Nanobody substitutions against a lactococcin 972 family bacteriocin

The target is a lactococcin 972 family bacteriocin from Arthrobacter, or possibly one domain of it. Its site spans strands and loops, where aromatic and polar side chains surround a glutamate.

Target sequence: MSFKKKFALLGLTAALSAGALAPAMAASMNVGGGVLEYGTNGSVAYSNYFHARMNHYSTVQANGANYSSGCTVANAWSFKSVTQIPGVSYQYFYNFC

Starting nanobody: QVQLQESGGGLVQAGGSLRLSCAASGTTLGGFSGGWYRQAPGKEREFVATIATSGTTVYADSVKGRFTISRDNAKNTVYLQMNSLKPEDTAVYYCAVHRPSYGPKMYWGQGTQVTVSS

Folding the sequences together gives this model.
């Protein structure tokens, strides 16, 4: 509930897992005052975040391992993608830095 | 290669409305997120609005409730409806798009001038 609870309300997003058949999925949502774009497209899993006022980054978590963008200045998109692999579970996050 | 052309700018009185269009060529916009940015003379470019491929929208606080971003994928176009315009909205307005799955490449239009007189 400590660090992760704070992210879950403002910075953590629920994400759909890709199964062994790697179905394509694309979504976005308003979170933390910004826009999180996330999902899979059959080739990559991605997490992109935009915030107009705060420096930020975005993360793709693949089977528990985190892959993050660098800290991105306000008023710009952060981007992160990883190769999509069948059977891997993906989750998507953002945070401020 | 993606080319974007903004149109619909011009001179308008305070309280008036304008609709900006951003037409794409060289690709279809169905897989892109769209956005509008603006830059007043001597100021940094600032975010105005974005619309994701899903249709989810975000607005800068200064335009929320007055501006509406939309898209028409069949016409390959992103729009910005600007209502209740203020002199502070005077700027060059730029359309920008990116493909969410393919890294940080942003494609920008050349801009269209919006001038709001008091």
């Amino acid at each position: 509930m400590s660090f992760k609870k704070k992210f879950a309300l403002l910075g953590l997003t629920a994400a759909l897992s890709a199964g062994a058949l790697a179905p394509a999925m694309a979504a976005s949502m308003n979170v933390g005052g910004g826009v999180l774009e996330y999902g899979t497209n059959g080739s990559v899993a991605y997490s992109n975040y935009f915030h107009a006022r705060m420096n930020h980054y975005s993360t793709v978590q693949a089977n528990g391992a985190n892959y993050s963008s660098g800290c991105t200045v306000a008023n710009a998109w952060s981007f992160k993608s990883v190769t999509q692999i069948p059977g891997v579970s993906y989750q998507y996050f953002y945070n401020f830095c | 290669q993606v080319q974007l052309q903004e149109s619909g700018g011009g001179l308008v009185q305070a309280g008036g409305s304008l609709r900006l269009s951003c037409a794409a060529s060289g690709t279809t916009l169905g897989g892109f997120s769209g956005g509008w940015y603006r830059q007043a003379p001597g100021k940094e470019r600032e975010f105005v609005a974005t619309i994701a491929t899903s249709g989810t929208t975000v607005y800068a606080d200064s335009v929320k409730g007055r501006f509406t971003i939309s898209r028409d994928n069949a016409k390959n176009t992103v729009y910005l409806q600007m209502n209740s315009l203020k002199p502070e909205d005077t700027a060059v307005y730029y359309c920008a798009v990116h493909r969410p799955s393919y890294g940080p490449k942003m494609y920008w239009g050349q801009g269209t001038q919006v001038t709001v007189s008091s």

All structures and changes in binding here are computed, not measured. Numbering runs sequentially along each chain rather than by an antibody scheme. Each variant alters the binder and is compared with the baseline, the best design so far.

Q: Does p.Thr56Ile in CDR2 disrupt association with the target?

A: No, predicted association is essentially unaffected. Thr56 rests against target Ser28, whereas isoleucine reaches target Met29, Asn30 and Val35. Contacts elsewhere are both gained and lost, and the baseline stays.

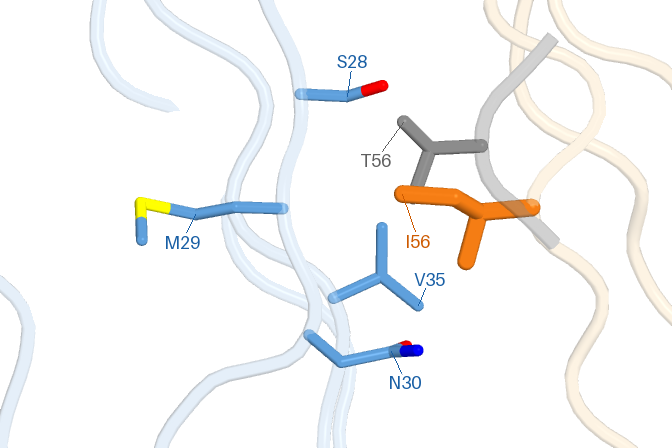
Binder p.Thr56Ile beside target Ser28, Met29, Asn30 and Val35, with the old side chain gray, the new one orange and target residues blue. Each close-up shows one of several predicted models, with close polar atoms joined by dashes; a bond that most other predictions lack is treated as absent in the text.

Q: Does p.Ser101Tyr in CDR3 weaken or strengthen binding?

A: Neither; predicted binding is steady. Serine hydrogen-bonds to target Asn41 and touches Val44, while tyrosine lies against both and target Tyr46. Added packing may offset the lost bond. Serine stays.

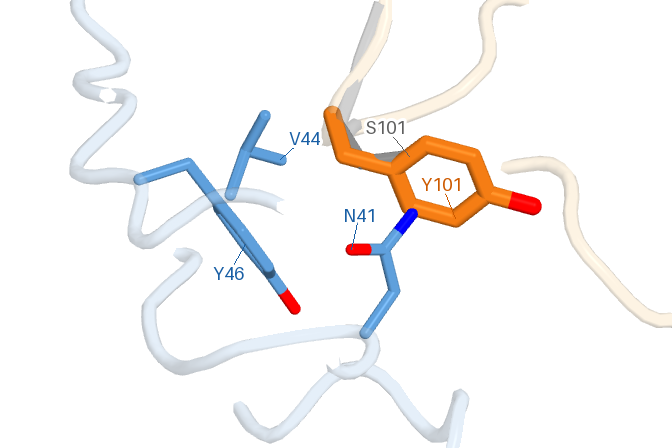
Binder p.Ser101Tyr with target Asn41, Val44 and Tyr46.

Q: With p.Ser33Asn in CDR1 and p.Pro104Leu in CDR3, does the binder become less sticky?

A: Yes, it is predicted to be far less sticky, and neither is kept. In the baseline, Ser33 hydrogen-bonds to target Glu37 and Pro104 meets target Phe79. The variant cannot be placed reliably, and neither substitution can be singled out.

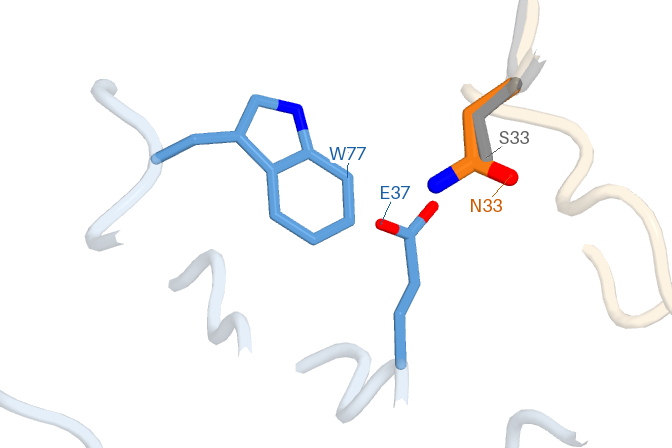
Binder p.Ser33Asn overlaid on the baseline pose, with target Glu37 and Trp77.

Q: Should p.Thr56Gln be avoided?

A: Not necessarily; it is predicted to be neutral. Glutamine replaces threonine's packing against target Ser28 with a hydrogen bond, apparently an even trade. The baseline stays.

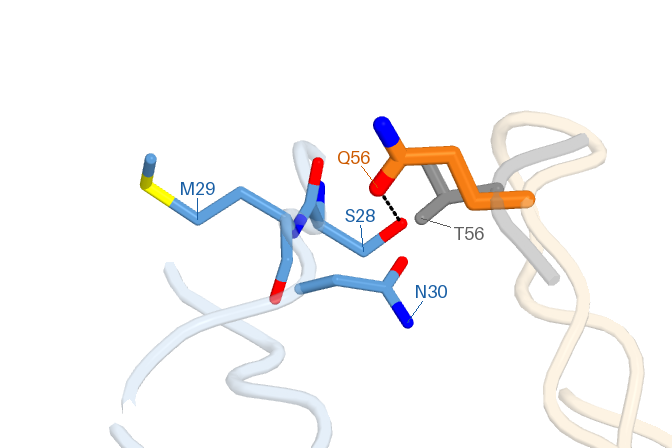
Binder p.Thr56Gln with target Ser28, Met29 and Asn30.

Q: Do p.Thr50Phe and p.Ser54Asn in CDR2 disrupt association?

A: No, modelled association hardly changes. Thr50 only grazes target Val35 and Trp77, while phenylalanine presses against both and the target's own Phe50. Asn54 bonds to the backbone of target Ser28, where serine has no stable contact, but binder Thr56 loses its packing there. Neither is adopted.

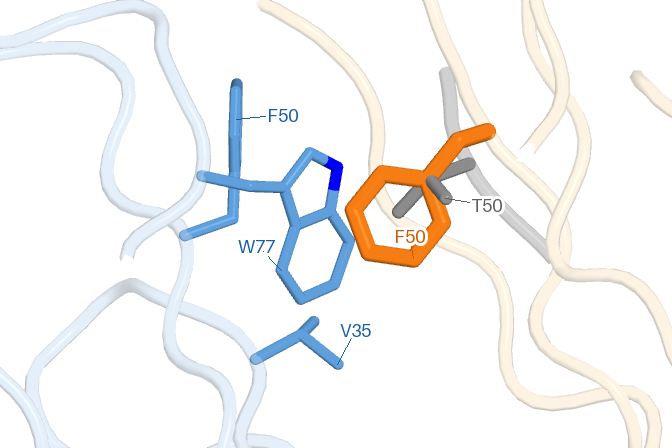
Binder p.Thr50Phe with target Val35, Phe50 and Trp77.

Q: Does p.Ser101Arg weaken or strengthen binding?

A: It weakens predicted binding and is dropped. Serine contacts target Asn41 and Val44, but the arginine variant has no dependable pose. Since bulky tyrosine is tolerated, charge or flexibility may matter more than size.

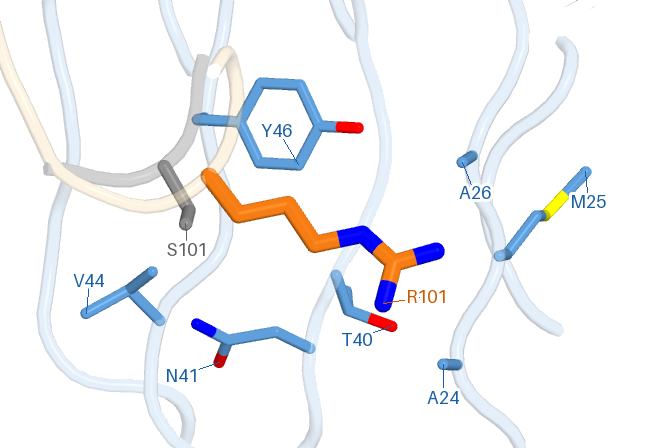
Binder p.Ser101Arg with nearby target residues, including Asn41, Val44 and Tyr46.

Q: With p.Ser33Glu and CDR2's p.Ala52His, does the binder become less sticky?

A: Yes, far less sticky in the prediction, and its placement is uncertain. Baseline Ala52 just brushes target Ser28, and Ser33 bonds to target Glu37. A second glutamate could repel Glu37, although histidine's bulk may also contribute. Both are dropped.

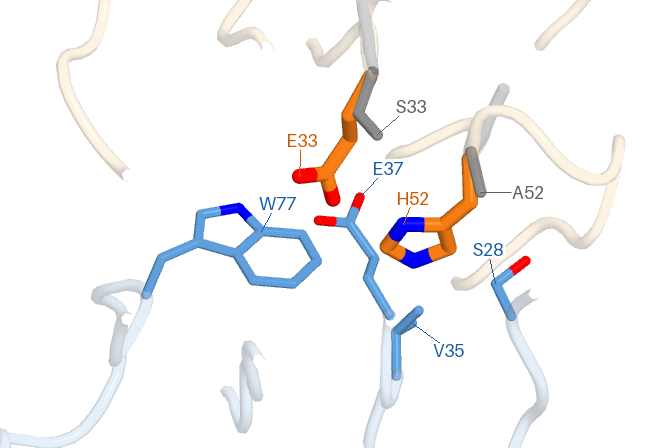
Binder p.Ser33Glu and p.Ala52His overlaid on the baseline pose, with target Ser28, Val35, Glu37 and Trp77.

Q: Should CDR2's p.Val58Asn with CDR3's p.Pro100Asp be avoided?

A: Yes, predicted binding drops sharply, so the baseline stays. Val58 touches target Val35, while Pro100 sits against target Glu37 and Tyr46 and bonds through its backbone to target Asn48. No trustworthy pose emerges, but lost hydrophobic contact and an acid near Glu37 are plausible causes.

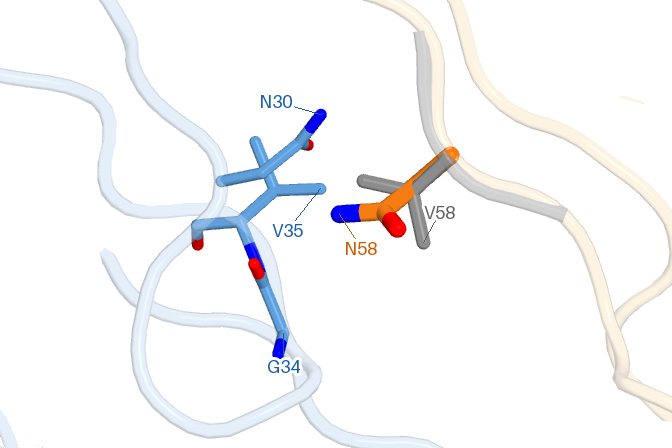
Binder p.Val58Asn overlaid on the baseline pose, with target Asn30, Gly34 and Val35.

Q: Do p.Thr56Ile and p.Ser101Ala together disrupt association?

A: No, predicted association is greatly promoted, and this becomes the baseline. Position 56 trades target Ser28 for Met29 and Asn30. Position 101 leaves target Asn41 and Val44 for Tyr46, and binder Tyr102 takes over the hydrogen bond to Asn41. Binder Phe47 meets target Asn75 as binder Arg45 releases it, and binder Met106 leaves target Trp77. Because p.Thr56Ile alone is neutral, the gain presumably needs alanine, alone or in combination.

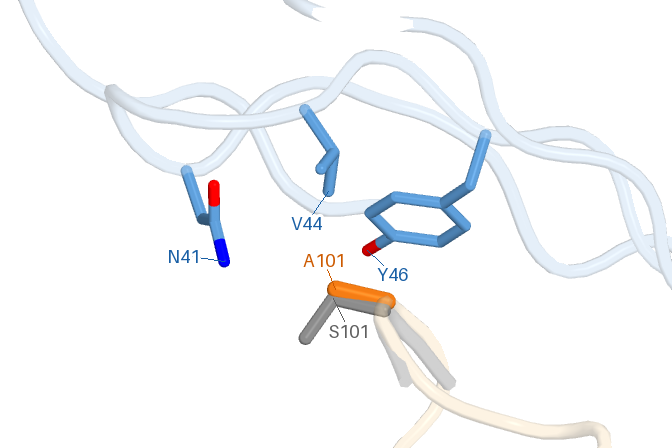
Binder p.Ser101Ala with target Asn41, Val44 and Tyr46.

Q: Do p.Ser54Tyr and CDR3's p.Gly103Asp weaken or strengthen binding?

A: They greatly weaken predicted binding and are discarded. Ser54, which now hydrogen-bonds to target Ser28, gives way to a ring against target Ala26, and binder Ile56 loses target Met29. Gly103 skims target Phe79, whereas aspartate finds no stable partner. Replacing glycine might strain the loop, but the cause is unresolved.

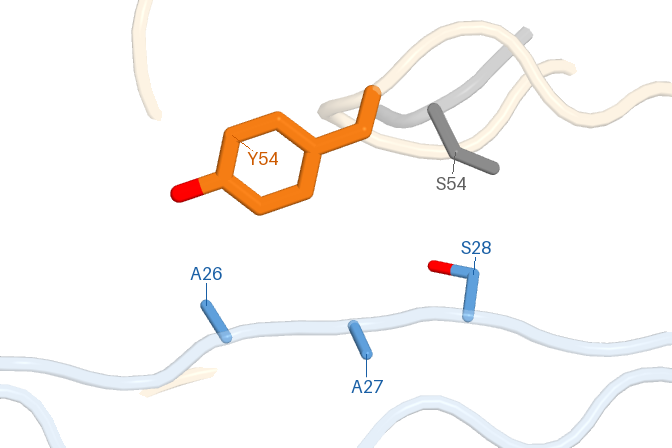
Binder p.Ser54Tyr with target Ala26, Ala27 and Ser28.

Q: With p.Ala52Leu and p.Val58Ala, does the binder become less sticky?

A: No, it is predicted to become stickier, and both join the baseline. Leu52 settles against target Val35 and Trp77, where alanine hardly reaches the surface. Ala58 gives up most of valine's contact with target Val35 and Phe50, while binder His98 gains packing against target Glu37. Hydrophobic bulk may be better placed at 52, though neither substitution is tested alone.

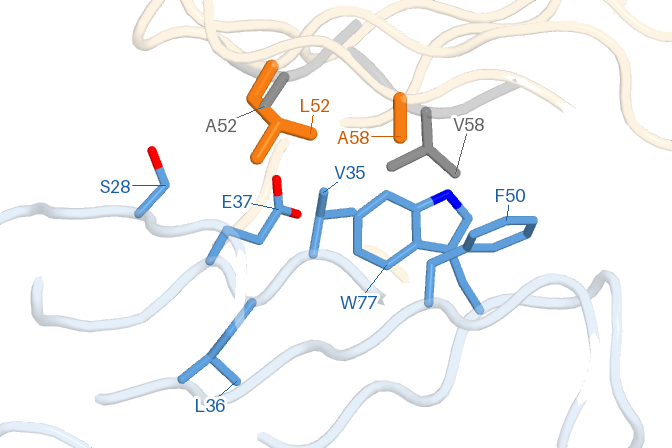
Binder p.Ala52Leu and p.Val58Ala with target residues including Val35, Glu37, Phe50 and Trp77.

Q: Should p.Ile56Asn with p.Pro100Tyr be avoided?

A: Yes, computed binding falls steeply, and neither is kept. Ile56 lies against target Ser28 and Met29, and Pro100 against target Glu37 and Tyr46. The variant's contacts are uncertain; losing either isoleucine's nonpolar surface or proline's compact rigidity could be responsible.

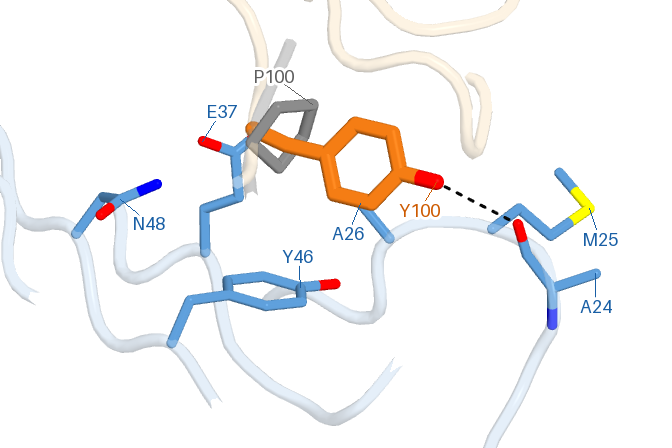
Binder p.Pro100Tyr with target residues including Glu37, Tyr46 and Asn48.

Q: Do p.Ser33Ile and p.Pro104Leu disrupt association?

A: Yes, predicted association is severely disrupted, leaving no reliable pose, and the baseline stays. Isoleucine cannot reproduce serine's hydrogen bond to target Glu37, and leucine replaces the proline ring against target Phe79. Both variants containing Leu104 also alter Ser33, so the effects remain entangled.

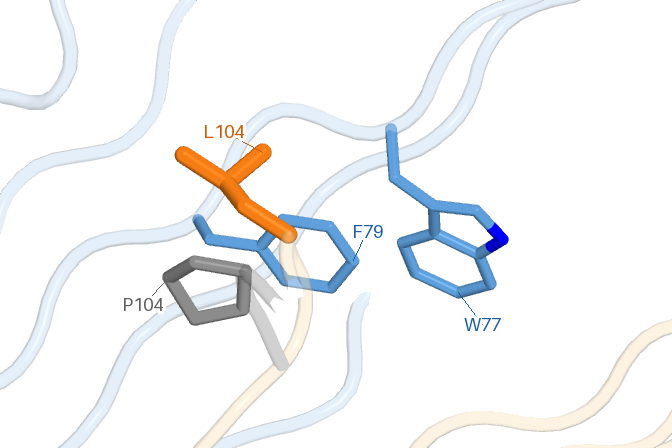
Binder p.Pro104Leu overlaid on the baseline pose, with target Trp77 and Phe79.

Q: Do CDR2's p.Thr57Asn and CDR3's p.Pro100His weaken or strengthen binding?

A: They weaken modelled binding greatly and are dropped. Yet histidine retains proline's packing with target Glu37 and Tyr46 and its backbone bond to target Asn48, while position 57 only grazes the target before and after. The contacts do not explain this loss.

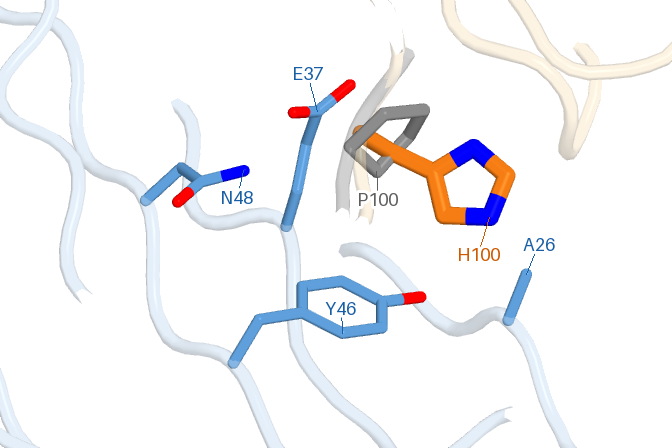
Binder p.Pro100His with target Ala26, Glu37, Tyr46 and Asn48.

Q: With p.Ser54Leu and p.Ile56Val, does the binder become less sticky?

A: No, it is predicted to be about equally sticky, so the baseline stays. Leu54 exchanges serine's bond to target Ser28 for contact with target Ala27, suggesting that bond is dispensable. Val56 touches target Ser28 and Met29, as isoleucine does. Binder Ala101 gains target Val44 and Ser81, while binder His98 loses packing against target Glu37.

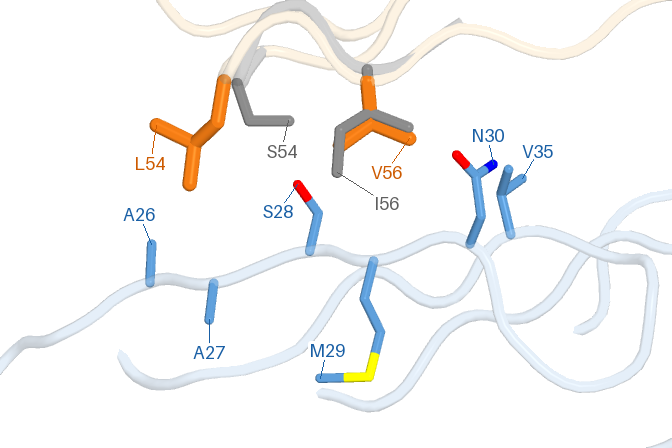
Binder p.Ser54Leu and p.Ile56Val with target residues including Ala27, Ser28 and Met29.

Q: Should p.Ala58Trp with CDR3's p.Met106Phe be avoided?

A: Yes, predicted binding drops sharply, and both are discarded. Ala58 lightly brushes target Val35, and flexible Met106 lies against target Trp77 and Phe79. Rigid rings may crowd either spot, but the variant's placement is too uncertain to tell.

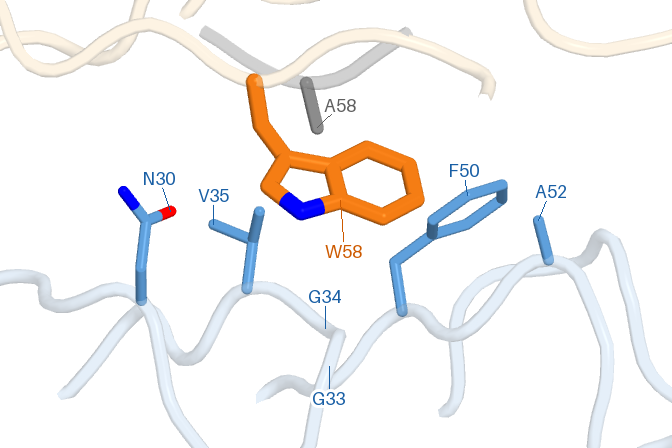
Binder p.Ala58Trp with target residues including Asn30, Val35 and Phe50.

Q: Does p.His98Arg in CDR3 disrupt association?

A: No, predicted association is promoted, and arginine is kept. Histidine's hydrogen bond to target Glu37 becomes a salt bridge, while packing with target Trp77 and Phe79 persists. A long, positive side chain probably suits an acid flanked by aromatic rings. Binder Thr50, Leu52 and Ile56 also gain contact with target Trp77, Glu37 and Val35, respectively.

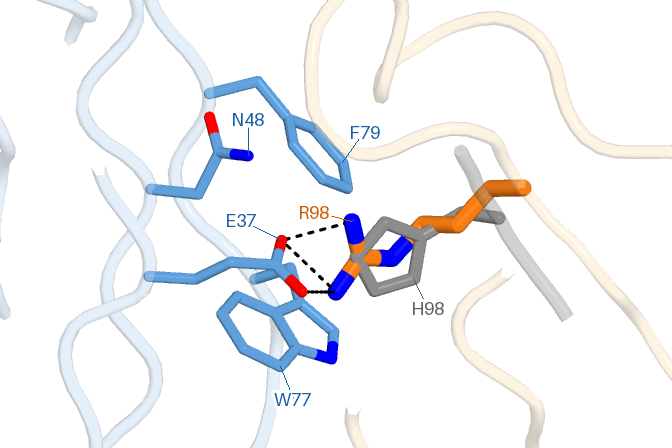
Binder p.His98Arg with target Glu37, Asn48, Trp77 and Phe79.

The best design overall carries p.Ala52Leu, p.Thr56Ile, p.Val58Ala, p.His98Arg and p.Ser101Ala. It has a confidently modelled interface and is predicted to bind far better than the start.

Final sequence: QVQLQESGGGLVQAGGSLRLSCAASGTTLGGFSGGWYRQAPGKEREFVATILTSGITAYADSVKGRFTISRDNAKNTVYLQMNSLKPEDTAVYYCAVRRPAYGPKMYWGQGTQVTVSS

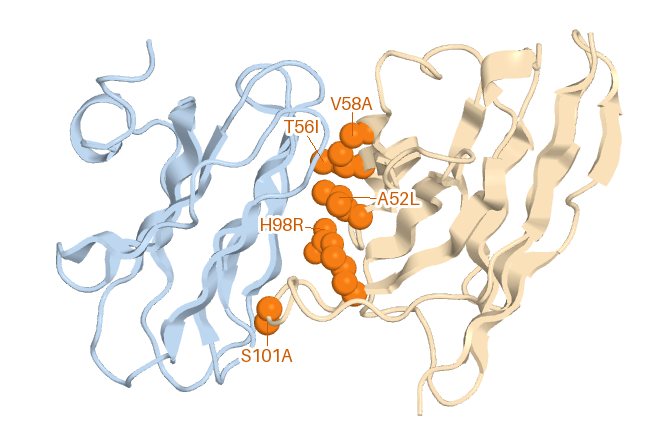
The whole final complex, with the target pale blue, the binder pale orange and side chains that differ from the start as orange spheres.

The predictions favor a binder built around target Glu37, with a small hydrogen-bond donor at 33, arginine at 98 and proline at 100. They also favor nonpolar cover nearby: Leu52, paired with a small Ala58, against target Val35 and Trp77, and Pro104 and Met106 against target Phe79. Alanine at 101, introduced with Ile56, meets target Tyr46 while binder Tyr102 bonds to target Asn41. From the framework, Phe47 covers target Phe50 and Asn75, and Asp61 forms a salt bridge with target Arg53.

Binder position 56 appears tolerant of several side chains. The predictions disfavor arginine at 101 and every variant that replaces Ser33, Pro100 or Pro104, along with Tyr54 plus Asp103 and Trp58 plus Phe106. Apart from Arg101, these cautions come from paired substitutions, so each position's share remains uncertain.